Designing a minibinder against a bacterial SCP2 domain

The site on this bacterial SCP2 domain-containing protein mixes two kinds of chemistry. Aromatic and aliphatic side chains, mostly on helices, lie among charged ones, so a binder has to cover a greasy surface while accommodating the polar groups around it. The starting design is a helical minibinder of 82 residues.

Target sequence: METPSDIFARIEKKIWERFEEFSGINSVYKFILDGPSGGIWIVDLRKDSFGVRLGEEEADCTVRILDEDFVKLANRRLKAEYAFIMGKVRLYGDIRLATKLGGLLKG

Starting design: MKSKEELIEEILKIFKKVLEENFPDFLDELLKNLKKRFHKNPDYAYIAIDFLSPYFSDEELKKLYRIYFKLKLIAADDDDDD

Predicted starting complex, target first:
């Protein structure tokens, strides 16, 4: 089964493959995943520090979600609109940046 | 256009039809939770409109974003006091 670490690894590959698209967002996302496979991941889309890192950093938009719900979202077993409407995703900071996550999470 | 509460209720009335058709379970709790979130930060309305956009006509989307921008203006004045 795919883990959050596996998903963030393919996110890093994707953002580098589509560098111009994702660096255009020019923002930092923090993902706080709660649960046994959880942790804190930084997805940094600024050109000068571009990449995915483990650890706590300041971010423009913070997304907090259960590790299992994150895996379901990334594997299309949970619709993003359902997760948002049902309150499965908590957002902090510049939350309008959440509208740009769809391309990031899809495999 | 009048008050923050009235603008939020306008958005929720348009949402209710789509939520009844597509997310019928827990409808009352969904609307209550969305109302609470929209009061705290109108940008939750922006996000909800975007996530639900495939379910709305172009005319409905225009109206929803118009209401959102009115709500954003009012909330900006209020948020300076927080």
């Amino acid at each position: 089964m795919e883990t959050p670490s596996d998903i963030f690894a393919r996110i890093e590959k994707k953002i580098w493959e589509r560098f111009e698209e994702f660096s255009g967002i020019n923002s930092v996302y923090k993902f706080i995943l709660d649960g046994p496979s959880g942790g804190i991941w930084i997805v940094d889309l600024r050109k000068d520090s571009f990449g995915v890192r483990l650890g706590e950093e300041e971010a423009d938009c913070t997304v907090r979600i259960l590790d299992e719900d994150f895996v379901k979202l990334a594997n299309r077993r949970l619709k993003a609109e359902y997760a948002f409407i049902m309150g499965k995703v908590r957002l902090y900071g510049d939350i309008r940046l959440a509208t740009k996550l769809g391309g990031l999470l899809k495999g | 256009m009048k008050s923050k509460e009235e603008l939020i209720e306008e958005i929720l009335k348009i949402f209710k039809k789509v939520l009844e058709e597509n997310f019928p379970d827990f409808l009352d709790e969904l609307l209550k939770n969305l109302k609470k979130r929209f009061h705290k930060n109108p940008d939750y309305a922006y996000i909800a409109i975007d996530f639900l956009s495939p379910y709305f006509s172009d005319e409905e989307l225009k109206k929803l974003y118009r209401i959102y921008f009115k709500l954003k203006l009012i909330a900006a004045d209020d948020d300076d006091d927080d």

All structures and effects on binding described here come from computation, not experiment.

At the start, the binder's second helix lies against target I85 and M86, its third runs past target E81, F84, I95, R96 and T99, and loop residue F23 meets target Y82. Throughout, residues numbered 79 to 99 are the target's, and lower numbers are the binder's. Each round makes substitutions in the working design, the best so far, and is compared with it.

In round 1, what D43S produces is much weaker predicted binding. D43, in the third helix, rests against target I95 and R96, while the serine variant cannot be placed reliably on the target. A carboxylate suits the neighbourhood of an arginine, so losing the charge may be the cause. D43 stays.

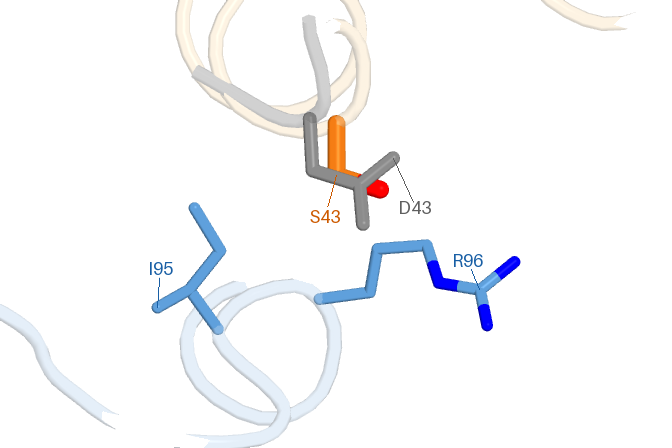
D43S beside target I95 and R96, with the old side chain in gray, the new one in orange and target residues in blue. Throughout, dashed lines are the polar contacts of just the one model drawn; the text follows the consensus of the predictions, so the two can differ.

In round 2, the D50E variant's affinity is estimated to be close to that of the working design. Either acid touches target T99 from the third helix, which suggests room for an extra methylene but no reward for it. D50 is kept.

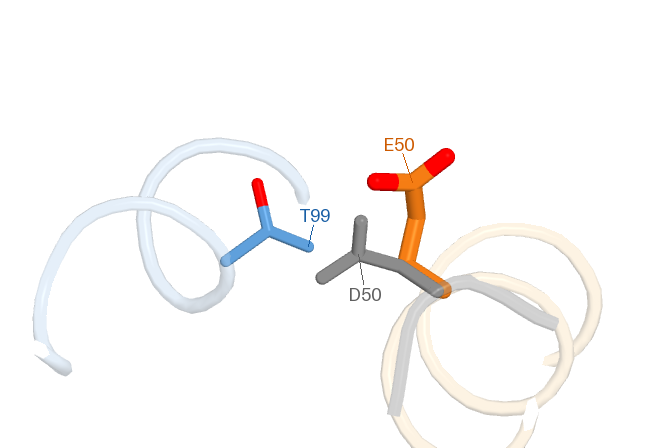
D50E beside target T99.

Round 3 tries D43W, best thought of as a large downgrade to predicted binding. The aspartate's fit against target I95 and R96 gives way to an uncertain complex. Small serine and bulky tryptophan both fare badly, pointing to the missing acid more than to size. D43 again stays.

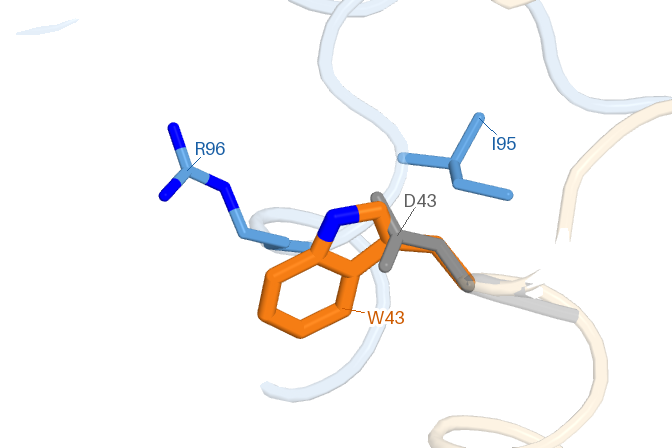
D43W beside target I95 and R96.

Round 4 sets L19Y against the working design, and the variant is predicted to bind more weakly. L19, in the first helix, only grazes target I85. Tyrosine makes fuller contact, but binder L52 loses touch with I85 and binder R37 loses its hydrogen bond to that residue's backbone. The ring seems to crowd its neighbours, and L19 is retained.

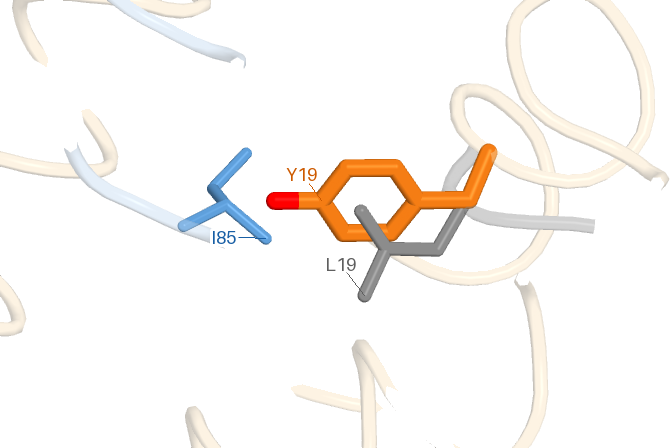
L19Y beside target I85.

In round 5, computed binding after L30M is far better than that of the working design. Leucine in the second helix covers target I85 and M86, and methionine extends that coverage to Y82. Binder F26 now also meets Y82, E29 meets M86, and N33 takes over from R37 in hydrogen bonding to the I85 backbone. A flexible, unbranched chain probably lets the helix settle more closely over this hydrophobic patch. L30M is carried forward.

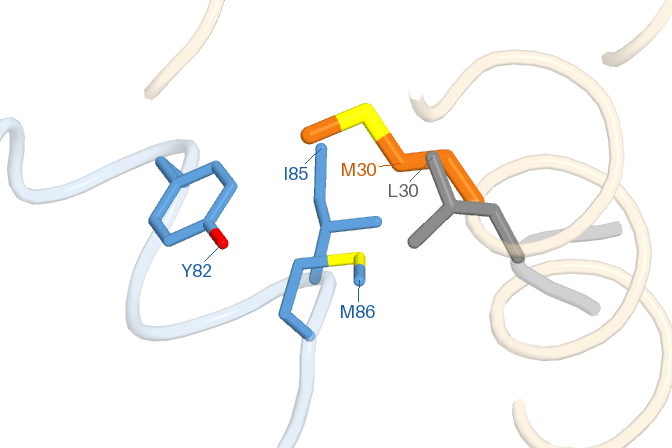
L30M among target Y82, I85 and M86.

Round 6 concerns Y44S, and predicted binding holds. The third-helix tyrosine lies against target F84 and I95, which serine hardly reaches. Binder R37 gains contact with F84, perhaps making up for the missing ring. The working design keeps Y44 at this stage.

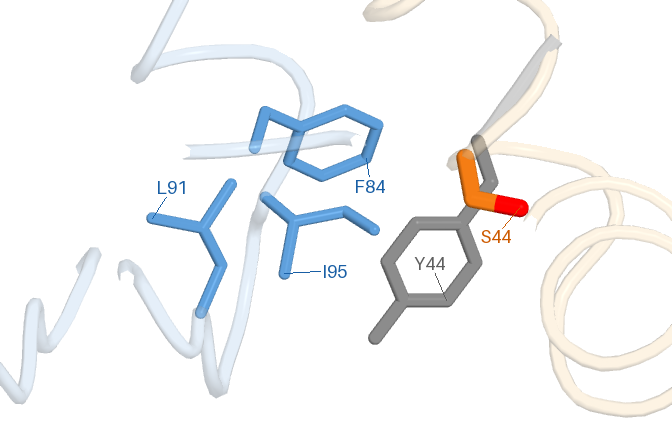
Y44S near target F84, L91 and I95.

What F51W produces in round 7 is weaker modelled binding. F51, in the third helix, sits against target E81 and F84, and tryptophan adds A80 and A98. Touching more of the target does not help, possibly because the indole is too large to sit comfortably there. F51 remains.

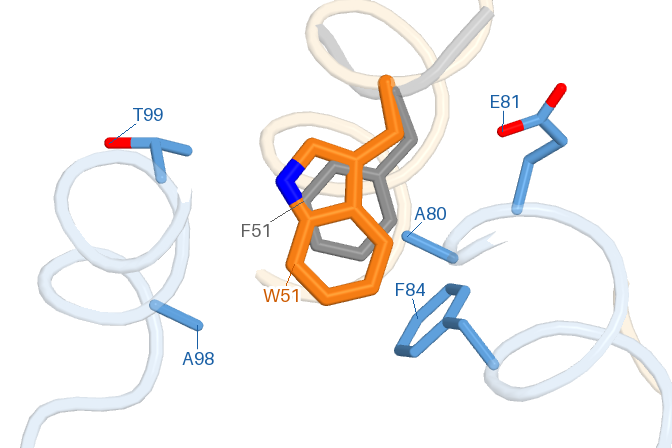
F51W among target A80, E81, F84, A98 and T99.

In round 8, the E9Q/Y44S/Y55H variant's affinity is estimated to be higher than that of the working design. Position 9, in the first helix, has no lasting target contact as either residue. S44 again largely withdraws from target F84 and I95. In the third helix, Y55 touches and hydrogen bonds to target E81, whereas histidine only brushes it. Meanwhile binder F51 gains contact with A80.

These mostly thinner contacts do not explain the gain. Y44S was neutral alone, so the benefit presumably involves one of the other substitutions or the combination. All three enter the working design.

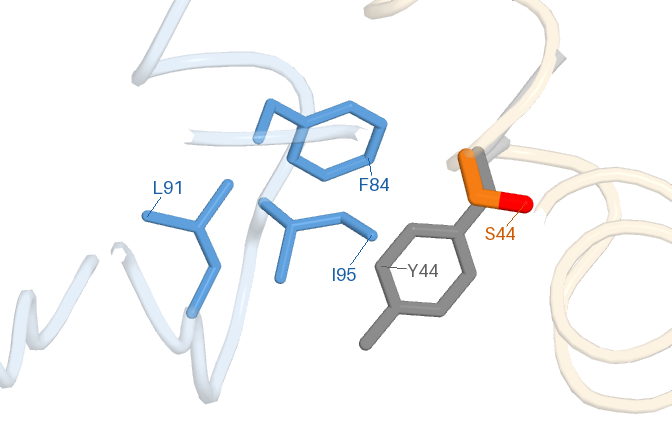
Y44S, one of this round's substitutions, near target F84, L91 and I95.

Round 9 brings E29Q/L34I/D50Q, which amounts to a large downgrade to predicted binding. Each position keeps its target partner: 29 and 34, in the second helix, touch M86 and I85 respectively, and 50 touches T99. Elsewhere, binder R37 gains a hydrogen bond to the V89 backbone, but F23 loses K79 and F26 loses Y82. The removal of two negative charges or the new branching at 34 could be responsible, and the round cannot separate them. None is kept.

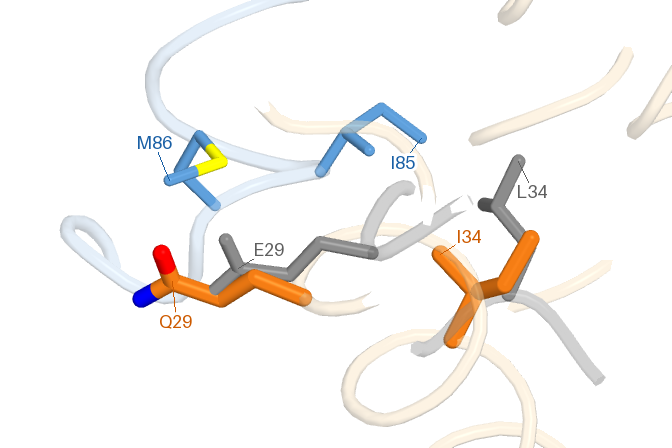
L34I and E29Q beside target I85 and M86.

Round 10 compares F23W/L34R/N41D with the working design, and the variant is expected to bind far more weakly. Beforehand, F23 lies against target K79, E81 and Y82, L34 against I85, and loop residue N41 just reaches I95. Afterwards there is no trustworthy binding geometry. A larger ring, a charge against a hydrophobic residue and an altered loop are all plausible causes, and all three substitutions are dropped.

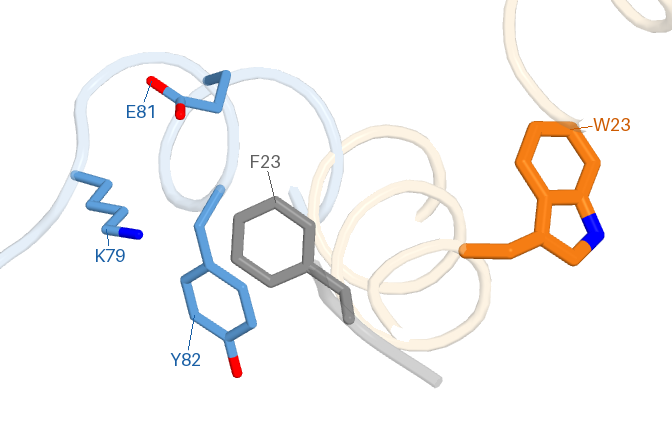
F23W near target K79, E81 and Y82, with the variant superposed on the earlier design's pose.

In round 11, predicted binding after F23L is far worse than that of the working design. Leucine loses target K79 and only skims E81 and Y82, and binder F26 and M30 also come away from Y82. The phenyl ring appears to organise the whole cluster around that tyrosine, so F23 stays.

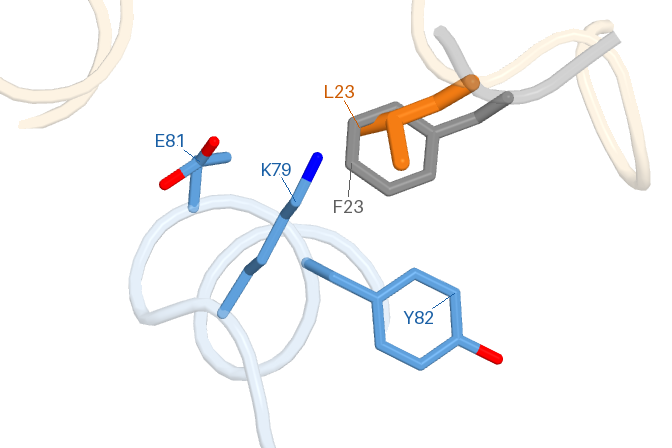
F23L near target K79, E81 and Y82.

With S44R in round 12, modelled binding worsens. Serine is at the fringe of target F84 and I95. Arginine makes firmer contact with F84, but binder F51 loses A80. Since tyrosine and serine performed alike here, the positive charge is a likelier problem than bulk alone. S44 is retained.

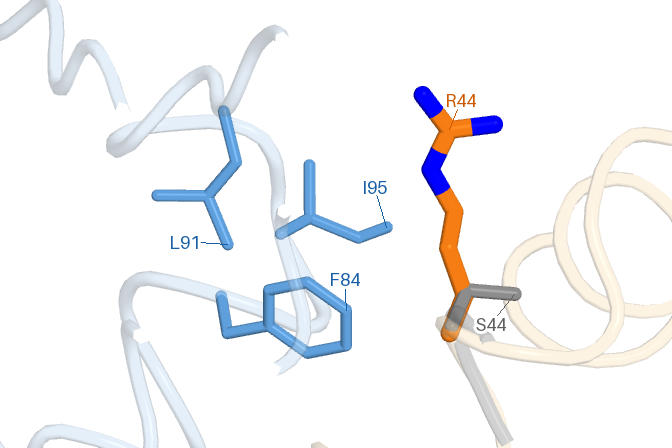
S44R near target F84, L91 and I95.

What N33M produces in round 13 is much weaker predicted binding. The second-helix asparagine hydrogen bonds to the backbone of target I85, while methionine offers that residue only nonpolar contact. This likely leaves a backbone group without its partner and removes a restraint on the helix's position. N33 stays.

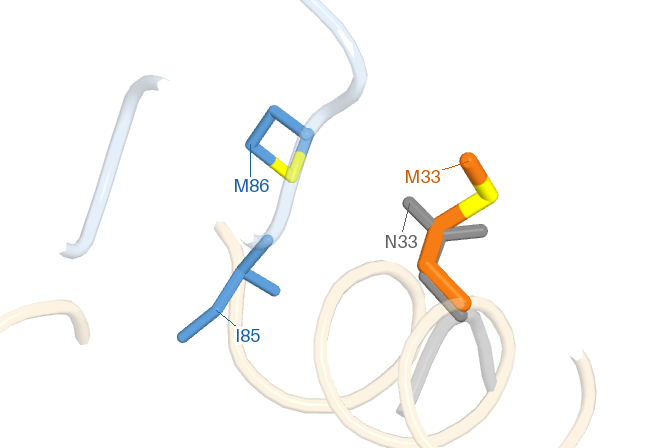
N33M beside target I85 and M86.

In round 14, the K40A variant's affinity is estimated to be about the same as the working design's. Neither side chain at this second-helix position keeps up any contact with the target, which fits the lack of effect. K40 is left in place.

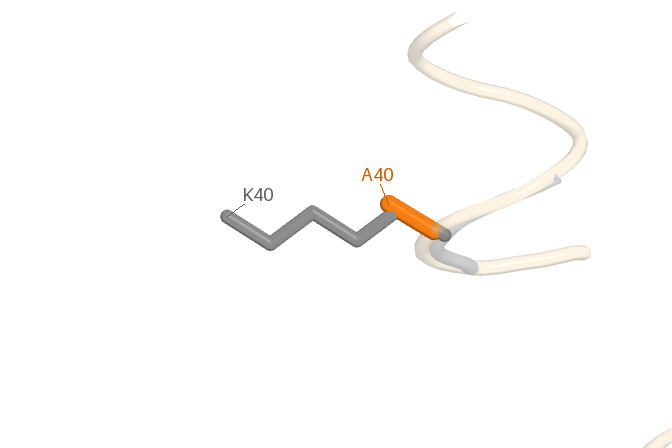
K40A, with no target residue close enough to be drawn.

Round 15 tests L34F, a large downgrade to computed binding. Leucine nestles against target I85, but with phenylalanine the complex has no dependable arrangement. Both are hydrophobic, so shape is the likely issue: a rigid ring may not fit between the helix and the target. L34 is kept.

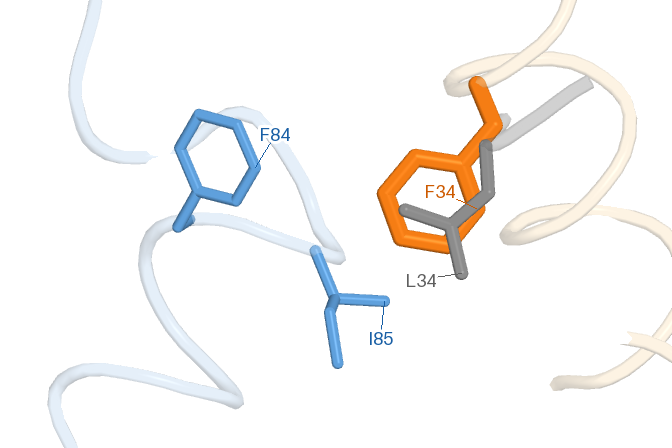
L34F beside target F84 and I85.

Round 16 puts F51N against the working design, and the variant is predicted to bind far more weakly. Phenylalanine covers target A80, E81 and F84, whereas the asparagine variant finds no convincing placement. A short polar amide is probably a poor cover for this largely nonpolar spot. F51 remains.

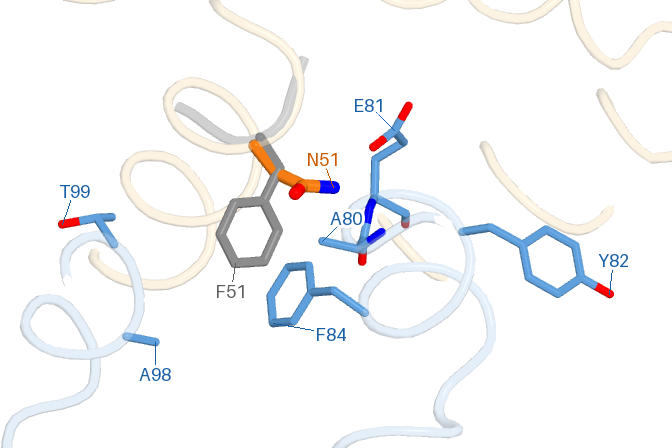
F51N among target A80, E81, Y82, F84, A98 and T99, with the variant superposed on the earlier design's pose.

In round 17, modelled binding after N41L is far worse than that of the working design. N41 makes only glancing contact with target I95, yet the leucine variant cannot be positioned with any certainty. The contacts do not account for this. Asparagine often supports turns, so it may shape the loop between the second and third helices. N41 stays.

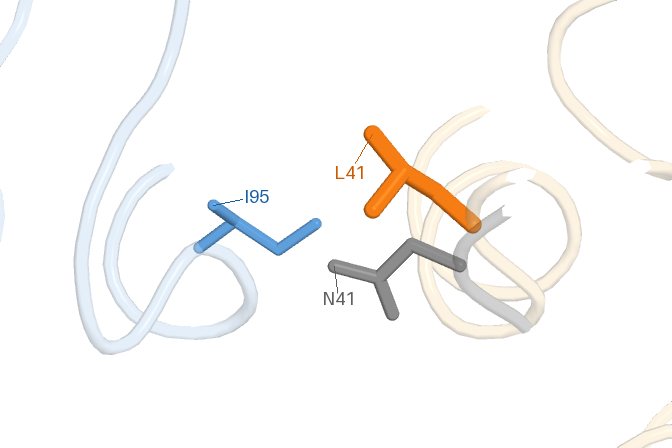
N41L near target I95.

With F51L in round 18, predicted binding improves. Leucine meets the same target residues as phenylalanine: A80, E81 and F84. Taken with the tryptophan and asparagine results, this suggests a spot that needs a hydrophobic side chain and fits a compact one best. F51L is carried forward.

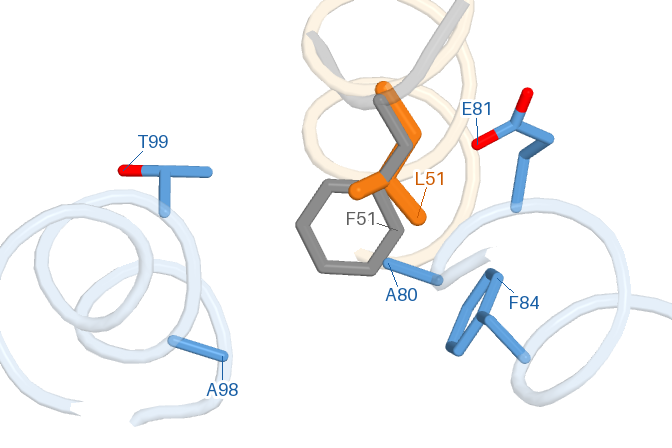
F51L among target A80, E81, F84, A98 and T99.

The best design overall carries E9Q/L30M/Y44S/F51L/Y55H. It is predicted to bind far better than the starting design, and its interface is modelled with confidence.

Final design: MKSKEELIQEILKIFKKVLEENFPDFLDEMLKNLKKRFHKNPDSAYIAIDLLSPHFSDEELKKLYRIYFKLKLIAADDDDDD

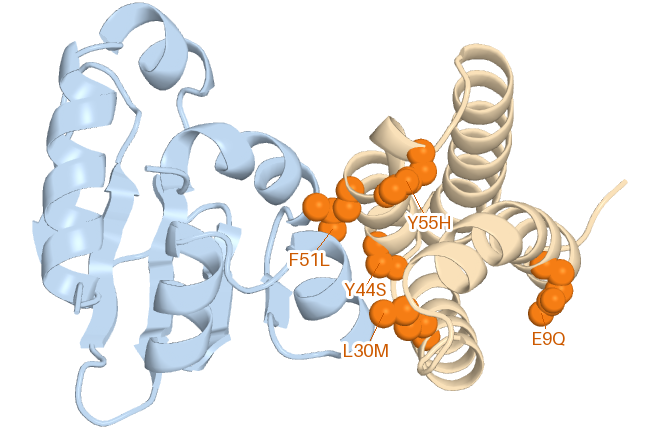
The whole final complex, with the target in pale blue, the binder in pale orange and side chains that differ from the start as orange spheres.

Against this target, the predictions favor well-fitted hydrophobic cover for Y82, F84, I85 and M86. On the binder, that means phenylalanine at 23 and flexible methionine at 30 around target Y82, leucine at 34 against I85, and leucine at 51 against A80, E81 and F84. Binder F26 and I47 add to this surface, though neither was varied.

The predictions also favor particular polar residues: aspartate at 43 beside target R96, asparagine at 33 for the I85 backbone, and asparagine in the loop at 41. Hydrogen bonds from binder R37 to the F84 backbone and from Y68 to R96 are present but were not tested directly. There is some latitude at 40 (lysine or alanine), 44 (tyrosine or serine) and 50 (either acid).

The changes to avoid, by the same predictions, are larger rings at 19, 34 and 51, leucine at 23 or 41, a small polar residue at 51, arginine at 44, and loss of the acid at 43 or the hydrogen bond at 33. Shape and chemical fit appear to matter more here than how much of the target a side chain touches.